Client: My target is a DapH/DapD/GlmU-related protein from an uncultured Eubacterium species: MLPHGIKGVHISKNAVIGKGCTIFHHCTIGSNTFGDSKHTGSPIIGDNVFIGAGAIIIGGIRIGDNVRIGAGCIVSDDIPDNATVVMPKPVVIEHSSYRCNKYKLIK

The starting binder is an antibody Fv: VH: QVQLQQSGAELVRPGTSVKISCKASGYDFTRYYMGWVKQRPGHGLEWIGDIRIVDGFTNYNEKFKGKATLTADTSSSTAYMQLSSLTSEDSAVYFCATFRTSIKYWGQGTTLTVSS VL: DIQMTQSSSSFSVSLGDRTTITCKASEDVSKFLAWFQQKPGNAPRLLISGANKLQTGVPSRFSGSGSGKDYTLSITSLQTEDVATYYCQQSKSSVFTFGGGTKLEIK

Backbone model:
């Protein structure tokens, strides 16, 4: 199921996507063609997988059934059944003095 | 309904080869891996290797490299395992098993007896 | 290879009792862990996938738990049909491995 159409969605020829999957916009489901790679090939994705916007799923990896892949996640290893994949929390760097954000075009 | 139907029992002499078949039905054969498992009394279950059906990529347990050869025929939805240079240590029950992350369906098993 | 160790090779347990079977992996298997039941003359049957996901048609007296290297199958209110050998199996690595099995008998 493609809730926002196929806009920005790339799926490699040998990728397998199970039944009942939901794929949001701007996802890449791509192959790894390097013969010496641990995960050569294209992803095999199970049933009832939710793939959030901008997610990248790369290589000959196994994605289990009933998995949730959070938006923007980069998945290059196997994911077990009934799991949720999330990005690590952002690092917030606080500054003790003012930092000016005026954009200056340099050309 | 999902079914993995394996070929029948084999009685063979040492030094020969055998080819065991596993015919799949009731699911999309190309959407899964097919694995093969060896079971001997007192030795539990041993993973031989697997084949990714969609592109034929094989992965072998190092212990079985040179012993086992895994192939598949998508037109007949049948996976094959050939065992070569048979010895009495190859006498076992062999299972095919379909999986994505965990093994969901098993064949009924094929008994191989290697007798001198 | 990831070694899977089941500490007990057999148990004798009374009907209606609770039992647990443990499984220890030599490496973190990240819940790529399944439990199988096998009766003589039959192929194994999947009970639990993903360490804790009970399969459809498996009685609710079965449950799985654990993470990392340490996993447990629990059976409450043991029934006569539960007489079998139980195997854990990891699917984290490219070579799957099984525990040595635990044979469950009823007094």

Where is the site?

Consultant: It lies on target loops, combining hydrophobic Val16, Ile44 and Pro80, acidic Asp47, Asp65 and Asp81, and basic Arg62. Binder residues carry a VH or VL label, with sequential numbering along each chain; unlabelled residues are the target's. All structures and outcomes here are computed, not measured.

Client: What does VH R31Q/VL F32H do?

Consultant: It scores far below the starting design, our initial reference. There, VH Arg31 rests on Val16 and hydrogen-bonds to the Ile17 backbone, while VL Phe32 covers Asp78, Ile79 and Pro80. The mutant cannot be placed reliably, so its contacts offer no explanation.

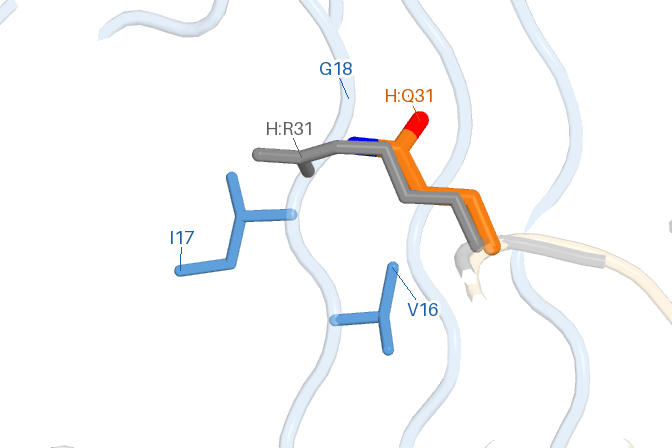
VH R31Q near target Val16, Ile17 and Gly18, with the old side chain gray, the new one orange and target residues blue. In every panel, a dashed line is a polar contact in that particular model; some don't hold up in repeat predictions, and the text doesn't count them.

Client: And VH F99W/VL S49D?

Consultant: This pair is predicted to be strongly deleterious. In the reference, VH Phe99 grazes Arg62 and VL Ser49 hydrogen-bonds to Asp81. The new aspartate might repel Asp81, or tryptophan might be too bulky, but there is no dependable model of this complex.

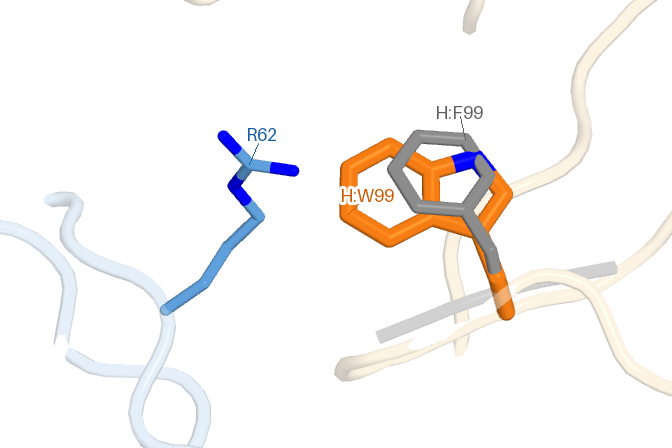
VH F99W, laid onto the earlier design's pose, beside target Arg62.

Client: What about VH R52Q/VL S49A?

Consultant: It is predicted to impair binding severely, and its placement is uncertain. VH Arg52 normally hydrogen-bonds to the Thr40 backbone and lies against Ile44. Glutamine may lack that reach, and alanine lacks the hydroxyl that VL Ser49 offers Asp81. Either loss could matter.

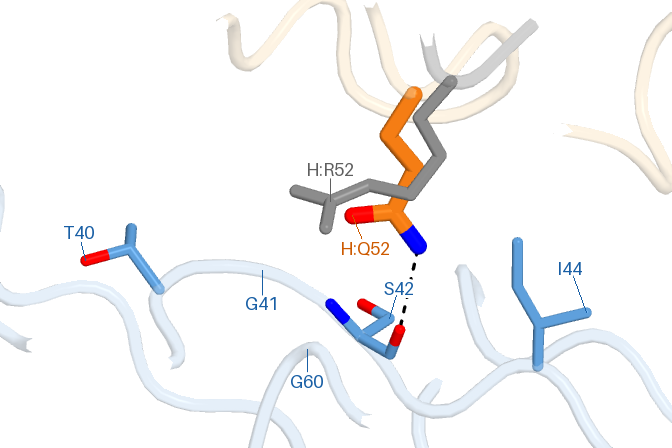
VH R52Q with target Thr40, Gly41, Ser42 and Ile44.

Client: How does VH R31K/R52L fare?

Consultant: It scores far below the reference, again without a trustworthy bound structure. Lysine preserves the charge at VH 31, whereas leucine's side chain cannot hydrogen-bond to Thr40. That makes VH R52L the likelier cause, though it is not isolated.

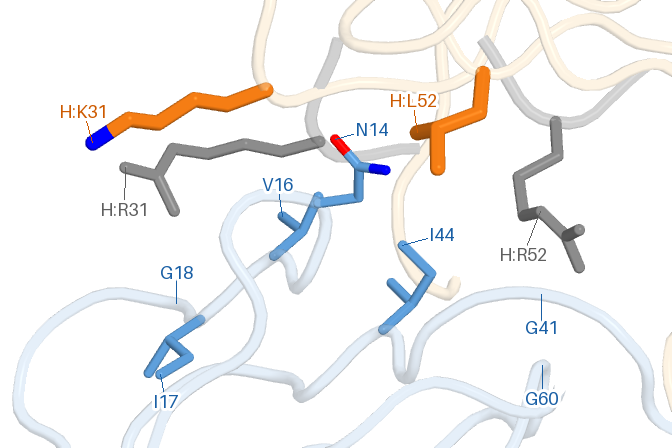
VH R31K/R52L with target Val16, Ile17, Gly41 and Ile44.

Client: And VH R31E/VL S93G?

Consultant: This design is predicted to improve binding and becomes the reference. VH Glu31 still rests on Val16 but gives up the Ile17 hydrogen bond, while VL 93 only brushes Arg62 before and after. These contacts don't explain the gain, but arginine appears dispensable at VH 31.

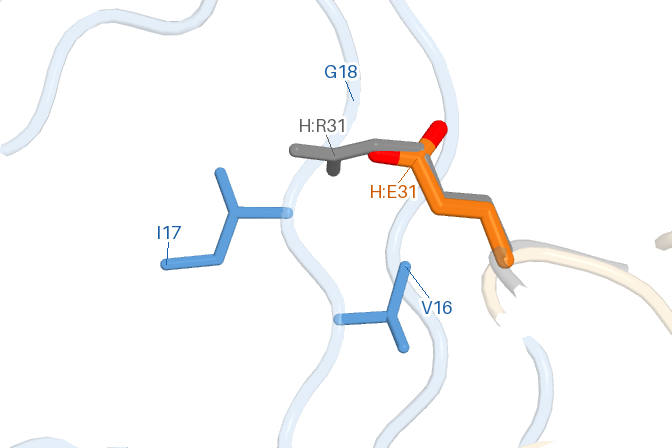
VH R31E beside target Val16, Ile17 and Gly18.

Client: What happens with VH R100S?

Consultant: It is predicted to be deleterious. VH Arg100, in CDR-H3, lies across Ile44 and Gly46 and forms salt bridges with Asp47 and Asp65. Serine makes only a backbone hydrogen bond to Arg62. This acidic patch seems to favor a long, positive side chain.

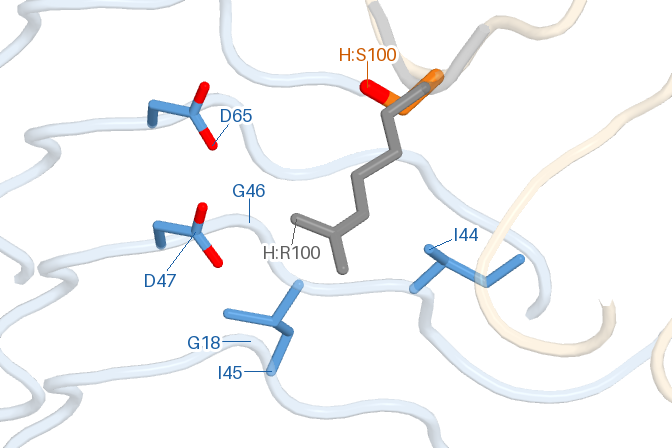
VH R100S with target Ile44, Gly46, Asp47 and Asp65.

Client: How about VH R52S/VL F32L?

Consultant: It scores far below the reference, with no reliable placement. Serine is probably too short to reach Thr40 and Ile44, and leucine lacks the flat ring that covers Asp78 through Pro80. Their effects cannot be separated.

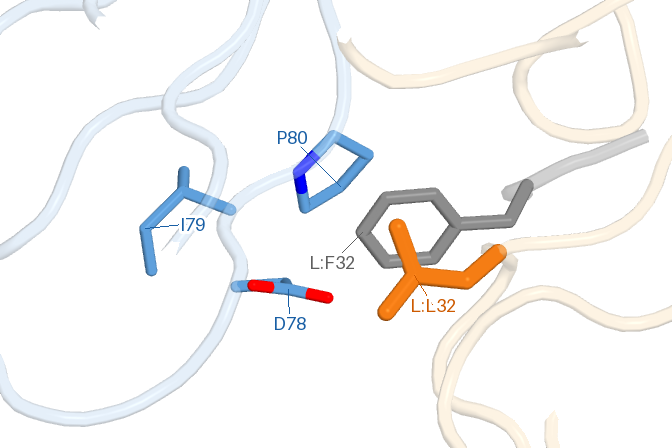
VL F32L beside target Asp78, Ile79 and Pro80.

Client: What does VH T101V/VL K53F do?

Consultant: It is predicted to be beneficial, and both mutations join the reference. Valine trades threonine's hydrogen bond to Asp81 for packing against Arg62 and Gly64, while VH Ser102 and VL Ser49 pick up hydrogen bonds to Asp81. VL Lys53 has no lasting contact, but its replacement lies against Asn66 and Asn82. Added packing with Asp81 still satisfied may explain the gain, though neither mutation can be credited alone.

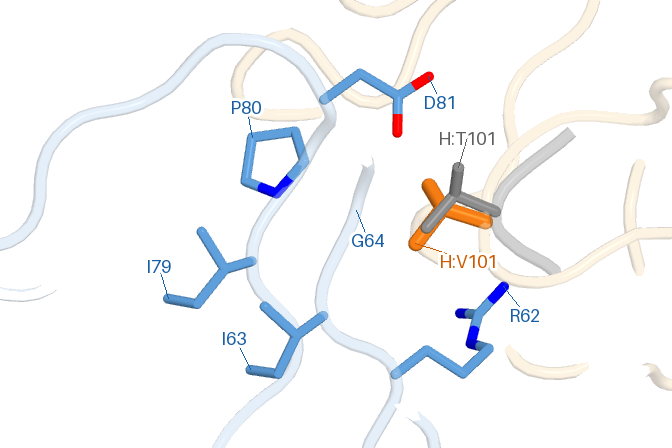
VH T101V with target Arg62, Gly64 and Asp81.

Client: And VH D55G/K104E?

Consultant: Binding is predicted to be greatly impaired. VH Lys104 forms salt bridges with Asp47 and Asp65; glutamate instead puts a negative charge near Asp65, making repulsion a plausible cause. VH 55 loses only glancing contact with Asn14 and Gly41, but its CDR-H2 neighbors let go of Val16 and Thr40, so glycine may contribute too.

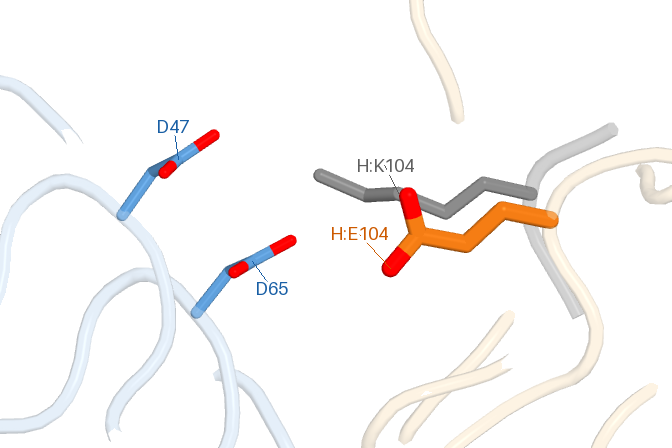
VH K104E beside target Asp47 and Asp65.

Client: What about VL K31S?

Consultant: It is predicted to be neutral, so the reference stands. Lysine and serine each just skim Pro80, suggesting that this side chain contributes little.

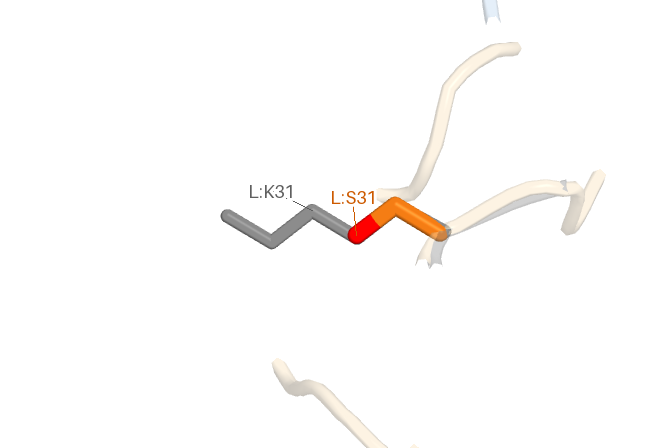
VL K31S, with no target residue close enough to be drawn.

Client: How does VH F99Q/V101Y fare?

Consultant: It scores below the reference. Tyrosine keeps valine's contacts, extends to Pro80 and Asp81, and hydrogen-bonds to the Asp81 backbone, while VH 99 still grazes Arg62. Arg62 exchanges VL Ser91 and VL Phe96 for VH Asp50 and VH Arg100, and VH Ser102 releases Asp81. Tyrosine's bulk or glutamine's polarity could be costly, but the contacts don't settle it.

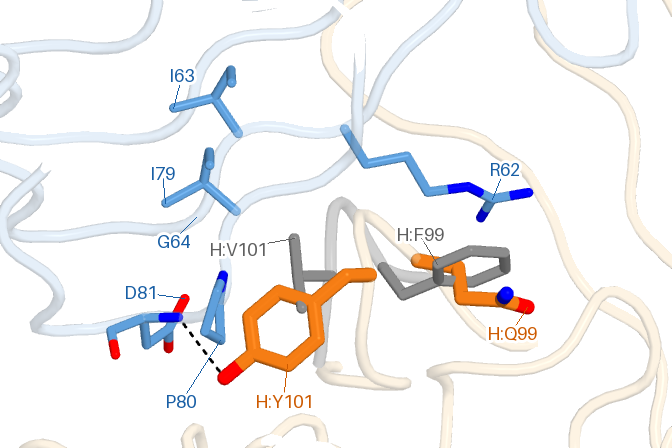
VH F99Q/V101Y with target Arg62, Gly64, Pro80 and Asp81.

Client: And VH V54P/VL F32R?

Consultant: This design is predicted to be highly deleterious. Arginine replaces the ring's packing along Asp78 through Pro80 with a hydrogen bond to the Asp78 backbone. Proline keeps Val16 and swaps Asn14 for Ile44. Elsewhere, VH Lys104 loses its salt bridge to Asp65, and VL Ser49 its hydrogen bond to Asp81. Lost aromatic packing or a constrained CDR-H2 backbone could be responsible.

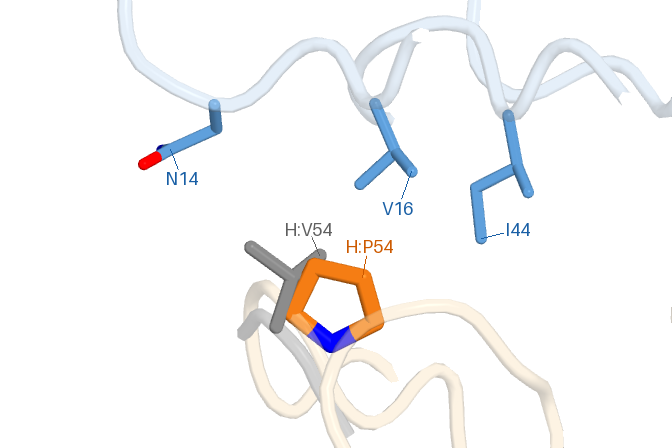
VH V54P with target Asn14, Val16 and Ile44.

Client: What happens with VL F96W?

Consultant: It is predicted to impair binding. VL Phe96 sits against Arg62, whereas tryptophan hardly meets it. The VL Ser91 backbone hydrogen bond to Arg62 disappears, as does some CDR-H2 packing on Val16 and Thr40. The larger ring may shift how the Fv sits.

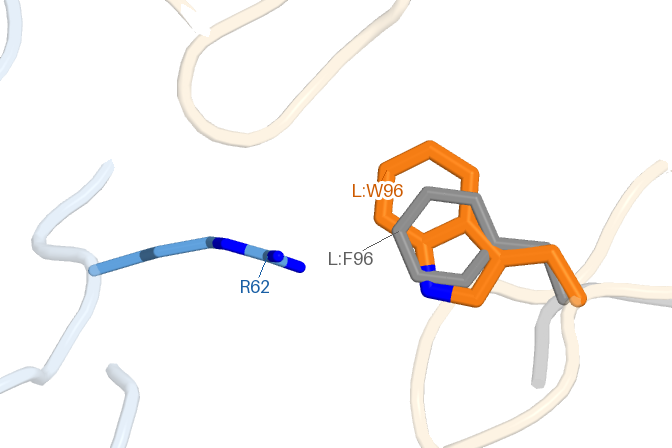
VL F96W beside target Arg62.

Client: How about VH E31F?

Consultant: It scores about level with the reference and is not kept. Phenylalanine rests on Val16 as glutamate does, and VH Arg100 gains a salt bridge to Asp65 without net benefit. VH 31 seems to tolerate quite different side chains.

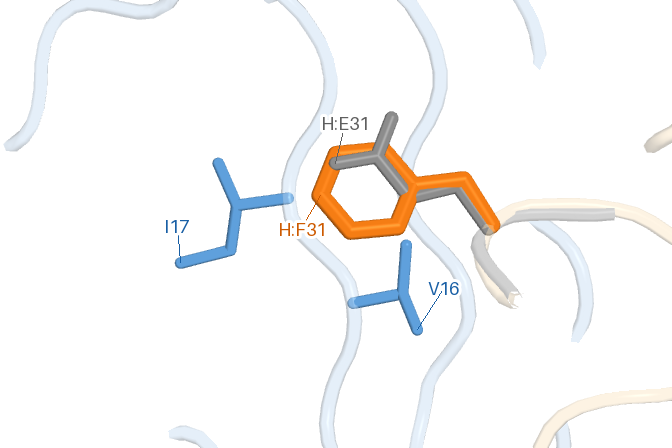
VH E31F beside target Val16 and Ile17.

Client: And VH Y33G?

Consultant: This mutation is predicted to be deleterious. Tyrosine spans Ile44 and Arg62, while glycine makes no persistent contact. VH Glu31 also loses Val16, and VH Phe57 loses Thr40, so the ring probably both covers the target and steadies nearby loops.

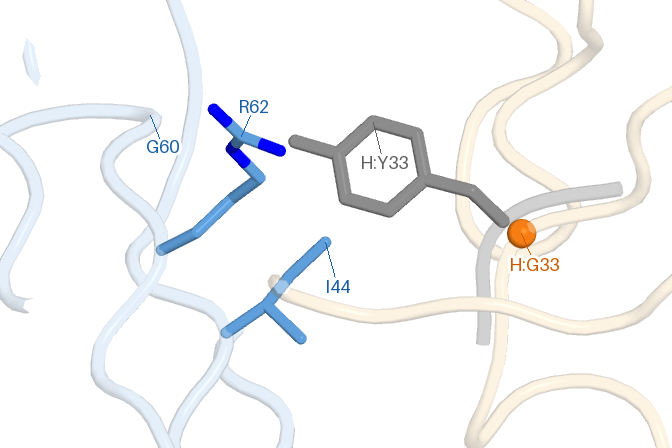
VH Y33G with target Ile44, Gly60 and Arg62.

Client: What does VH F99L do?

Consultant: It scores above the reference and replaces it. Leucine, like phenylalanine, scarcely reaches Arg62, so the effect looks indirect. Arg62 gains a salt bridge with VH Asp50 and a hydrogen bond from the backbone of VH Arg100, whose side chain now pairs with Asp65. In exchange, Arg62 leaves VL Ser91 and VL Phe96, and VH Ser102 releases Asp81. A smaller hydrophobic residue may let Arg62 settle better, although VH F99Q/V101Y shows that the same rearrangement does not guarantee a gain.

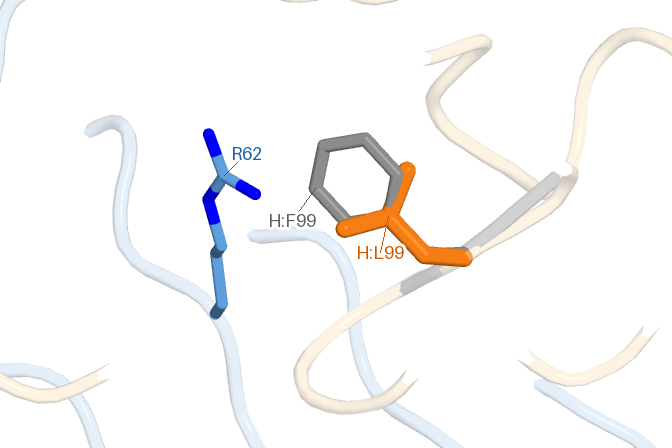
VH F99L beside target Arg62.

Client: What about VH F57Y/L99F?

Consultant: It scores below the reference. Tyrosine lies against Thr40 as phenylalanine does, while Arg62 returns to its VL partners and VH Arg100 loses Asp65. Restoring VH Phe99 could account for the drop, leaving the tyrosine's own effect unknown.

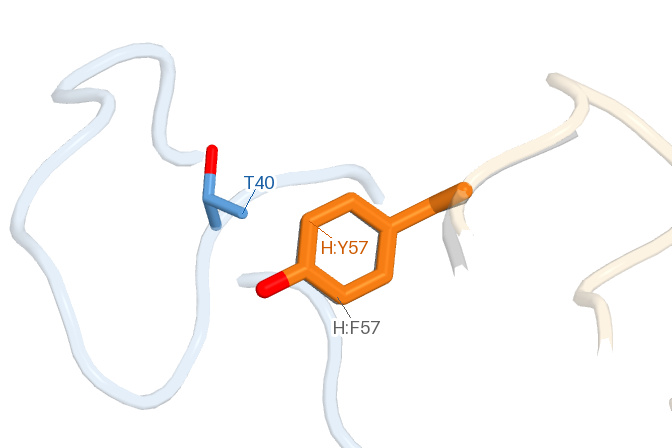
VH F57Y beside target Thr40.

Client: Which design is best overall?

Consultant: The one carrying VH R31E/F99L/T101V and VL K53F/S93G. It scores far above the start, with a confidently predicted interface: VH: QVQLQQSGAELVRPGTSVKISCKASGYDFTEYYMGWVKQRPGHGLEWIGDIRIVDGFTNYNEKFKGKATLTADTSSSTAYMQLSSLTSEDSAVYFCATLRVSIKYWGQGTTLTVSS VL: DIQMTQSSSSFSVSLGDRTTITCKASEDVSKFLAWFQQKPGNAPRLLISGANFLQTGVPSRFSGSGSGKDYTLSITSLQTEDVATYYCQQSKGSVFTFGGGTKLEIK

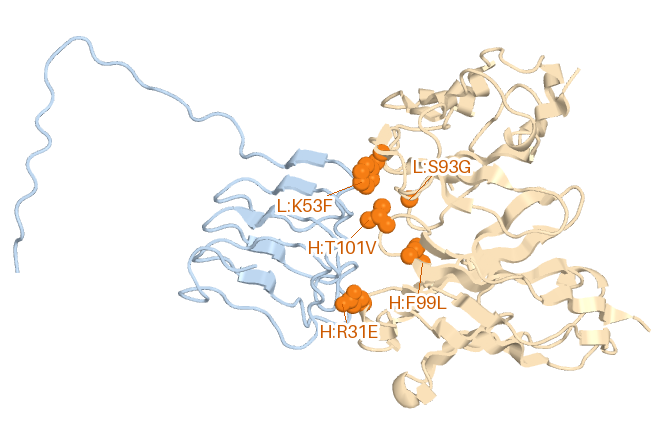
The whole final complex, with the target pale blue, the binder pale orange and side chains that differ from the start as orange spheres.

Client: What does this target want from a binder?

Consultant: The predictions favor long, positive side chains at VH 100 and VH 104, facing Asp47 and Asp65. Around Arg62 they favor aromatic VH Tyr33, acidic VH Asp50 and moderately sized hydrophobic residues at VH 99 and VH 101. Aromatic rings at VL 32 and VL 53 cover Asp78 through Pro80 and Asn66 with Asn82, respectively, while VH Val54 and VH Phe57 meet Val16 and Thr40. Hydrogen bonds join VH Arg52 to Thr40, VL Ser49 to Asp81 and VL Asn52 to Asn82. VH 31 and VL 31 appear tolerant.

The predictions argue against shrinking VH Tyr33 or VH Arg100 and against enlarging VL Phe96. From paired mutations only, they also disfavor replacing VH Arg52 or VL Phe32 and placing acidic side chains opposite the target's aspartates.